Redesigning a minibinder against an archaeal N-acetyltransferase

The target was an N-acetyltransferase, or possibly one domain of it, from Candidatus Heimdallarchaeota archaeon.

Target sequence: MKPKIRLATAYDIDAVFEIEKLCFNKLEQFDKNFFYLFLMRRNFEIFFVATIEDEAQESKLVGFIIAYLNKIGNYEIATVNVHPDFRNQRIGLELMVELEKAIKIIIPELVKSKKIDENSQNIIIELTVHDKNDTAIALYDKLEYKRLETIPNYYQKGKNGIRMIKSLKLK

Starting binder: MRDLSGLSIEEISKIMREAQERVQEMEENPEKLSGKIRDEYDELEELLDEGIAELVRRRRENQ

Computed backbone of the complex, before any changes:
């Protein structure tokens, strides 16, 4: 079962929100309007969905990834989510791979729009992950993200974050 | 610049929705983006960036 990865549209938001509800408790969920903002903002956000065909040949949304360009010109991964029933099928990995490909494609436009320095030869992707989230850390390690620092009490007292980064070079 | 860390998700979401609505109105009339109006636009964009970062920070606590 190989996923297809494409840009999200407004028609995907209900299904994206259903996955959000499965993955996060009510106090930490993005709401539908917040997901809609990632479709409407004009700041080089990347919002992909992953779909598969089920047994009835119906397309089913099973995962998504969102990244945004922060103020220093780095991409930050906001979330990568996979429907719990479809985990361990490399969907998260493929979402990350497509994100990296998309970032490389848009670098010239980022330079033209002065979002990054015209002399830049790379772009940084960064994220922060809970230091106890071994599954996510293993995924990012596999994708060659490097651990930059531990941020004490990032989430709350005693709950640390690990900042991880990857440099993508222009060829 | 607001400190969002003490606000609920609902409060942050409301602030961000209002900011985005204002930004969209301003983007419909880009010829008017100068002086104090441009300063307001830049502040609202910064608020949106900060709101996204704070809400993203909160979600990773429960993964």
């Amino acid at each position: 079962m190989k996923p297809k990865i494409r840009l999200a549209t407004a028609y995907d938001i209900d299904a994206v929100f259903e996955i959000e509800k499965l993955c996060f408790n009510k106090l930490e969920q993005f709401d539908k309007n917040f997901f809609y903002l990632f479709l409407m903002r004009r700041n080089f956000e990347i919002f992909f969905v992953a779909t598969i065909e089920d047994e009835a040949q119906e397309s089913k949304l099973v995962g998504f990834i969102i990244a945004y360009l922060n103020k220093i010109g780095n991409y930050e991964i906001a979330t990568v989510n996979v429907h719990p029933d479809f985990r361990n099928q490399r969907i998260g990995l493929e979402l990350m791979v497509e994100l990296e490909k998309a970032i490389k494609i848009i670098i010239p436009e980022l330079v033209k729009s002065k979002k990054i320095d015209e002399n830049s030869q790379n772009i940084i992707i960064e994220l922060t992950v809970h230091d106890k989230n071994d599954t996510a850390i293993a995924l990012y390690d596999k994708l060659e993200y490097k651990r930059l620092e531990t941020i004490p009490n990032y989430y709350q007292k005693g709950k640390n974050g690990i900042r991880m980064i990857k440099s993508l070079k222009l060829k | 610049m607001r400190d969002l860390s003490g606000l609920s998700i609902e409060e942050i979401s409301k602030i961000m929705r209002e900011a985005q609505e204002r930004v969209q109105e301003m983007e419909e009339n880009p010829e008017k983006l100068s002086g104090k109006i441009r300063d307001e636009y830049d502040e609202l964009e910064e608020l949106l960036d900060e709101g996204i970062a704070e809400l993203v920070r909160r979600r990773r606590e429960n993964q």

All structures and binding outcomes here came from computational predictions, and none was measured.

We began with A53R, in the binder's second helix, where alanine had only grazed target Y68. The variant was predicted to bind better and became the best design so far. The binder shifted, and the arginine formed a salt bridge with target E76. Its length and positive charge probably let it use an acidic partner that alanine could not reach.

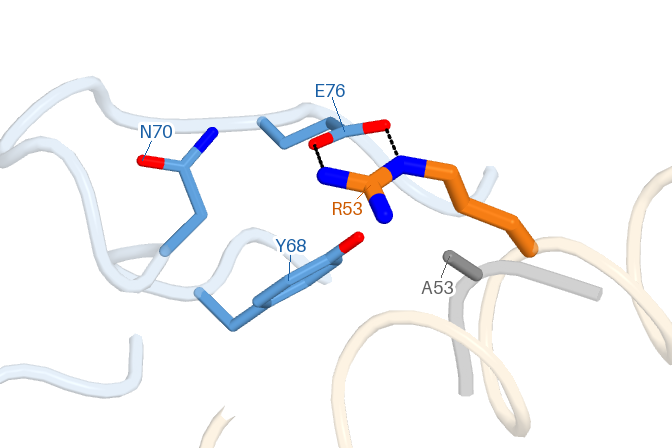
A53R beside target Y68, N70 and E76, with the old side chain gray, the new one orange and target residues blue. The close-ups each come from a single predicted structure, whose polar contacts are dashed; only those that persist from model to model count as bonds in the text.

Next came E46Q/I52L/L55E/V56I. Binder E46 had lightly touched target K71, while the other three lay against a hydrophobic patch comprising target F30, F34, L37, F38, Y68 and A78. This variant scored far below the best design so far. It had no reliable pose. Putting a charge at 55, beside two phenylalanines, may have been costly, though no swap was tested alone.

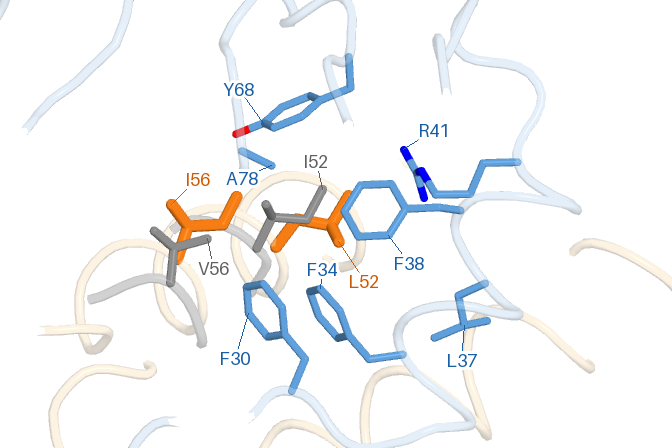
I52L and V56I with target F30, F34, L37, F38, Y68 and A78.

In I9V/L55V/R57Y/R59M, the binder's I9 had rested on target E28, L55 on F30 and F34, and R57 on Y154 and Y155. Binder R59 had paired with target E20 and hydrogen-bonded to T79. Predicted affinity decreased sharply, and the placement became uncertain. Methionine can make neither of those polar interactions, which is one possible cause.

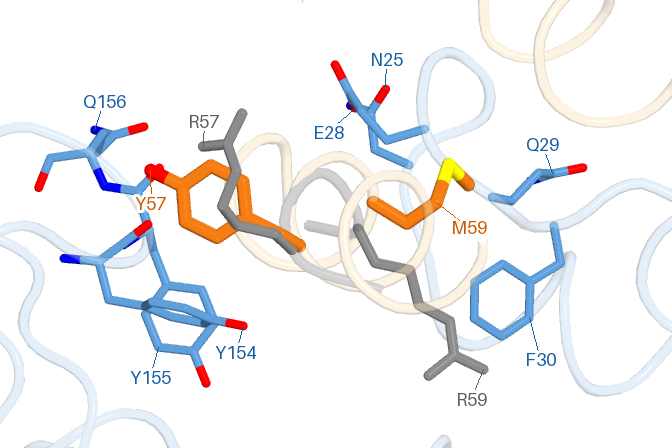
R59M and R57Y overlaid on the earlier pose, near target E28, F30, Y154 and Y155.

I9M/I52M/R58H/R60Q changed three binder residues touching target E28, with R60 forming a salt bridge, plus I52 on the hydrophobic patch. It was predicted to bind much worse. No dependable structure emerged, so we could not tell whether lost charge or altered packing mattered more.

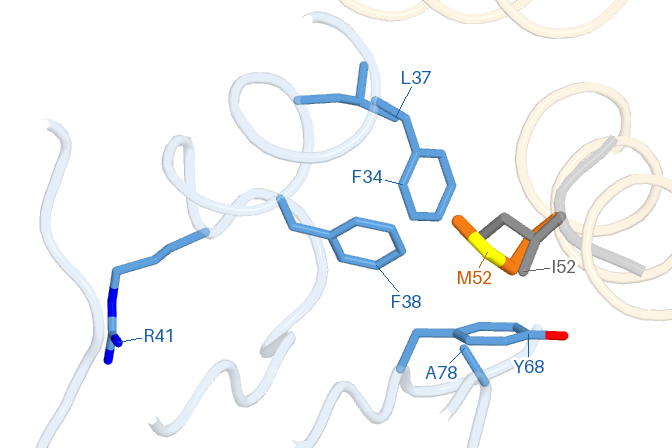
I52M among target F34, L37, F38 and Y68.

D49W replaced a binder aspartate that lay against target N70 and hydrogen-bonded to the backbone of K71. The variant scored far lower, with no convincing pose. A bulky, rigid ring probably suited this polar loop poorly.

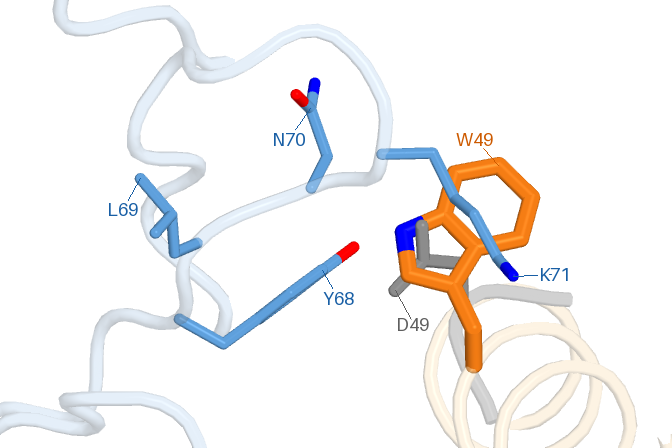
D49W beside target Y68, L69, N70 and K71.

With Q20L/Y41D/R53N, binder Q20 had leaned on target L37, Y41 had no steady partner, and R53 held the bridge to target E76. Predicted binding was much weaker, and the binder could not be placed reliably. Short, neutral asparagine could not preserve that bridge, a plausible part of the loss.

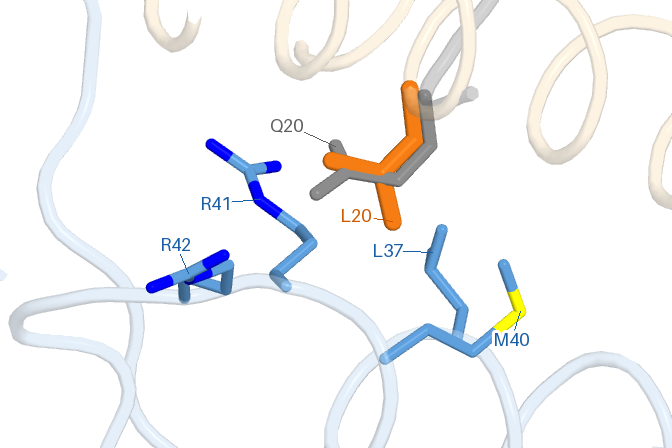
Q20L overlaid on the earlier pose, near target L37, M40 and R41.

M16F/R53Y/R58M also replaced the partner of target E76, along with two binder residues that brushed target L37 and E28. It fell far below the best design so far and gave no trustworthy pose. Both replacements of R53 had now accompanied large losses, suggesting that its charge mattered, although other swaps came with each.

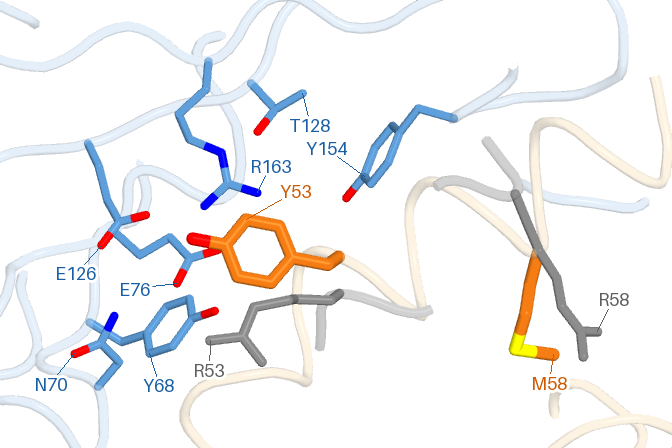
R53Y and R58M overlaid on the earlier pose, with target Y68, E76, Y154 and R163.

We then saw I9H/Q20W/Y41L/R57V. Binder I9 had touched target E28, Q20 had touched L37, and Y41 had no regular contact. Binder R57 had lain along target Y154 and Y155, hydrogen-bonding to the latter's backbone. Predicted affinity decreased. In a shifted pose, histidine bonded to the backbone of target L27 and Q29, and tryptophan covered L37 and M40. Valine kept only target Y154, a loss that may have outweighed those gains.

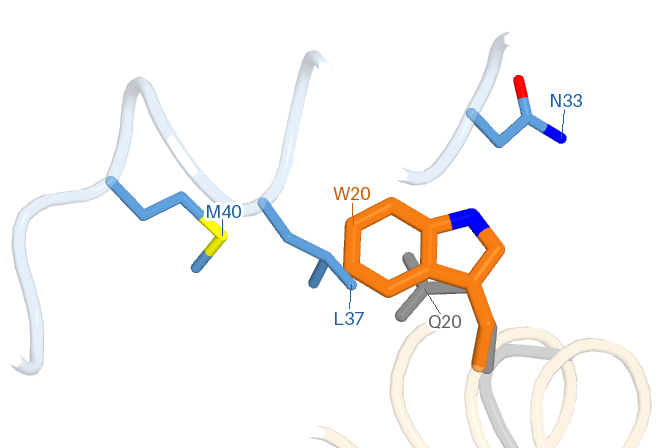
Q20W with target N33, L37 and M40, the old binder overlaid on the new pose.

R57L changed that same tyrosine-facing arginine by itself. The variant was predicted to bind far worse, and its pose was unresolved. Leucine, like valine, lacks arginine's reach and hydrogen-bonding tip, so hydrophobic contact alone seemed insufficient here.

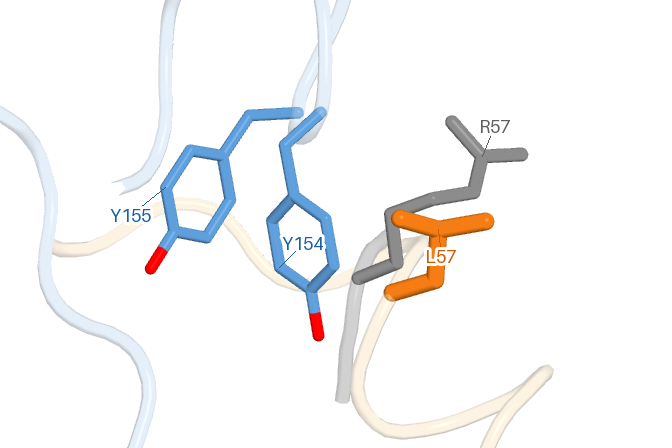
R57L next to target Y154 and Y155.

In I9K/Q20N/D49E/E61A, the outgoing binder residues had contacted target E28, L37, the N70–K71 loop and F24, respectively. This variant scored higher, and all four swaps were carried forward. Lysine hydrogen-bonded to the backbone of target K26 and Q29, asparagine added contact with R41, and alanine met Y155. Glutamate kept the backbone bond to target K71, despite approaching the like charge of E76. The added polar contacts may have helped, but the credit could not be divided.

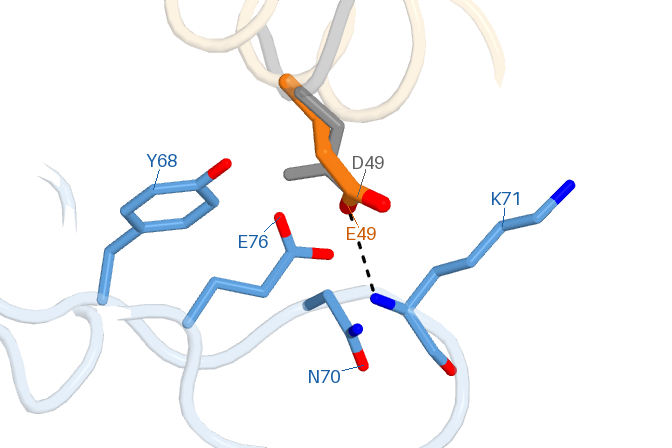
D49E beside target Y68, N70, K71 and E76.

R17K altered a residue in the binder's first helix that rested on target N33. Predicted affinity was essentially unchanged, and arginine stayed. Lysine only skimmed target N33, suggesting that this contact contributed little.

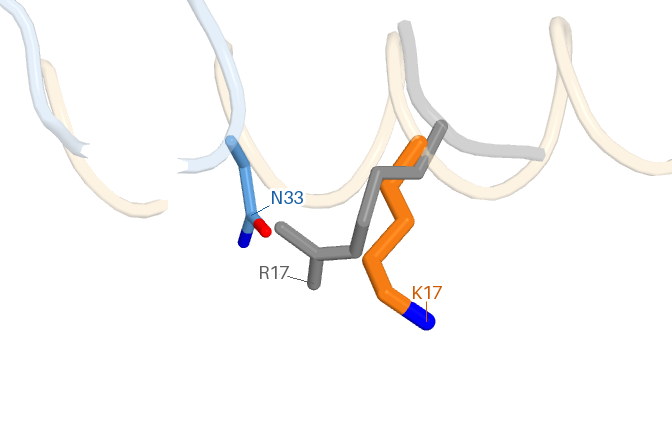
R17K beside target N33.

Then came L48V/R58I/R60N/N62G. Binder L48 had grazed target L37 and R41, and R58 had grazed E28. Binder R60 had hydrogen-bonded to the backbone of target I77, A78 and T128, and N62 to E28. The variant was predicted to bind better and became the best design so far. Valine, isoleucine and glycine made only light contacts, while asparagine kept R60's packing on target Y155 without its backbone bonds. With hydrogen bonds lost, the contacts did not explain the gain.

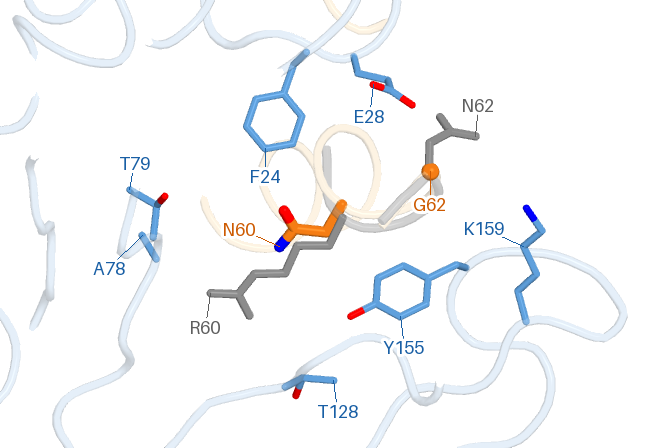
R60N and N62G near target E28, A78, T128 and Y155.

V48T/E49N/V56Y/R59K involved the binder's peripheral V48, E49 at target K71, V56 on target F30 and A78, and R59, bridged to target E20. Predicted affinity dropped steeply, leaving no credible pose. Tyrosine may have crowded the space valine filled, and lysine, although positive, may not have reproduced arginine's bonds to both target E20 and T79.

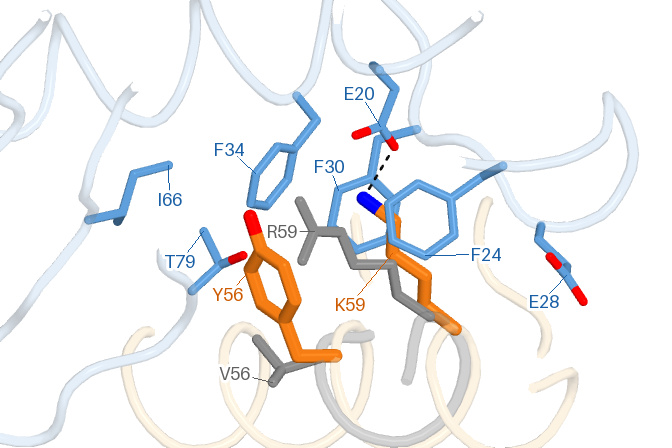
R59K and V56Y near target E20, F24, F30 and T79.

In R2I/Q24M/G51S, only binder Q24 had a steady contact, a hydrogen bond to the backbone of target M40. This variant scored above the best design so far and replaced it. The new methionine packed against target M40, and binder M16 settled onto target F34 and L37. Better hydrophobic packing was a likely contributor, though the other two swaps, still without steady contacts, could have acted indirectly.

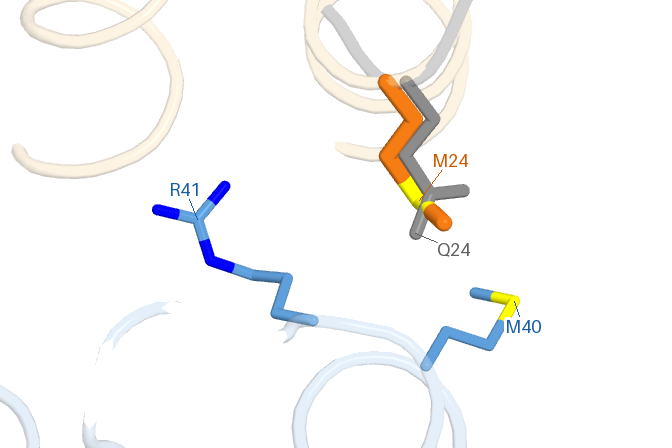
Q24M beside target M40 and R41.

V56E replaced the binder valine lying on target F30 and A78. The score hardly moved, and valine was retained. Glutamate instead hydrogen-bonded to target Y155, while binder R57 exchanged its backbone bonds for another bond to target Y154. The gains and losses apparently balanced.

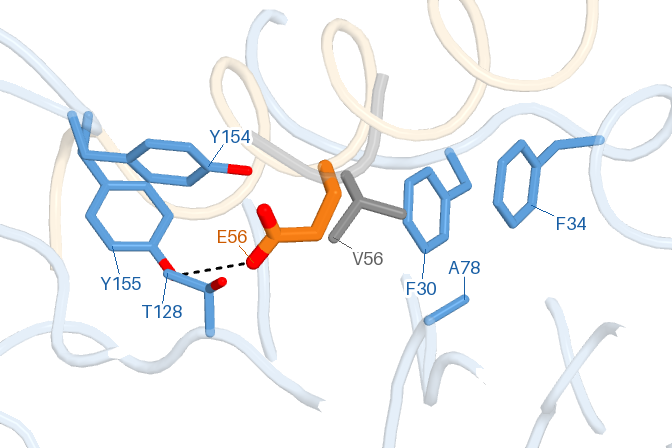
V56E among target F30, A78, Y154 and Y155.

For R17H/M24K/E46Y/L55I, the original binder residues had contacted target N33, M40, K71 and F34, respectively, with E46 forming a salt bridge. The variant was predicted to bind about as well and was not kept. Histidine added target L37 and isoleucine added F30, but lysine scarcely reached M40 and tyrosine touched K71 without a bridge. These changes may have offset one another.

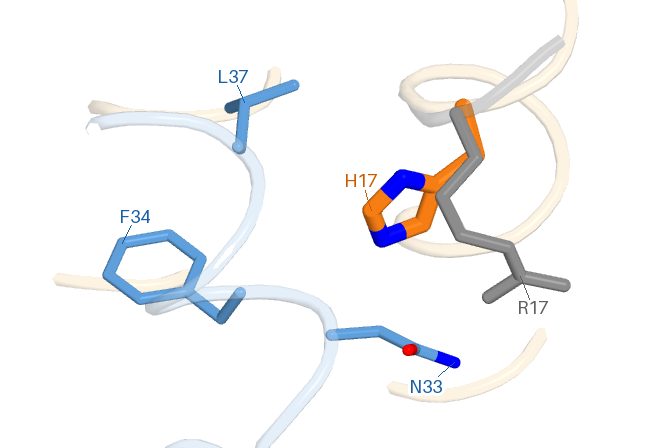
R17H near target N33, F34 and L37.

M16W/E49Y/I52Y/Q63A changed binder M16 and I52 on the patch around target F34, E49 at target K71, and Q63 on target H130. It scored far below the best design so far. Tryptophan kept methionine's partners, but binder Y49 traded the bond to target K71 for one to E76, Y52 lost target L37, and A63 left target H130. Three large rings may have disturbed the fit, as several first-helix contacts also disappeared.

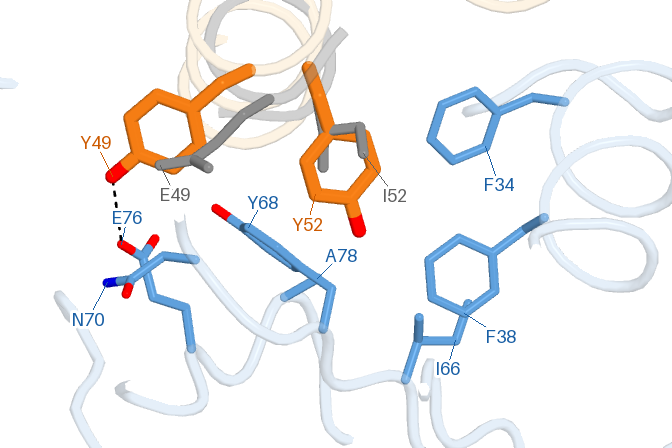
E49Y and I52Y with target F34, F38, Y68, N70 and E76.

The best design overall therefore carried A53R, I9K/Q20N/D49E/E61A, L48V/R58I/R60N/N62G and R2I/Q24M/G51S. It was predicted to bind far better than the start, with a confidently modelled interface.

Final binder: MIDLSGLSKEEISKIMREANERVMEMEENPEKLSGKIRDEYDELEELVEESIRELVRIRNAGQ

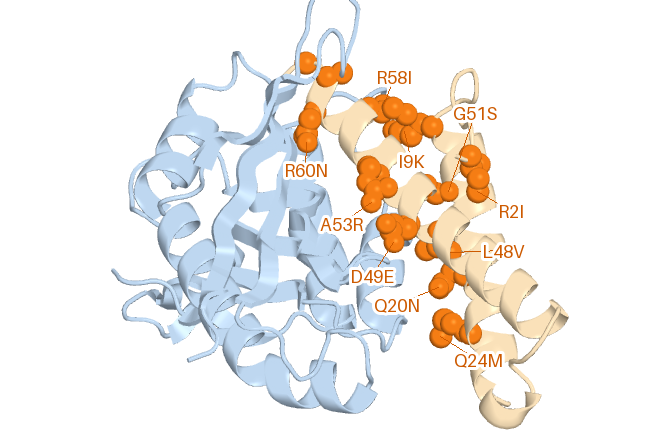
The final complex, with the target pale blue, the binder pale orange and side chains that differ from the start as orange spheres.

So what did this target want? The predictions favored aliphatic side chains at binder positions 16, 52 and 55, covering the patch around target F34, with methionine on target M40 at its edge. Around this core they favored arginine at 53 for target E76, at 57 for Y154 and Y155, and at 59 for E20 and T79. Single swaps supported the first two, while the evidence for 59 came only from combinations. Lysine at binder position 9 and glutamate at 49 supplied bonds to the target backbone, and binder E45 and E46 paired with target R41 and K71.

Binder position 17 tolerated lysine, and 56 accepted either valine or glutamate. The predictions argued against tryptophan at 49 and leucine at 57 and, less directly, against removing the other two arginines or crowding the hydrophobic core with aromatic rings.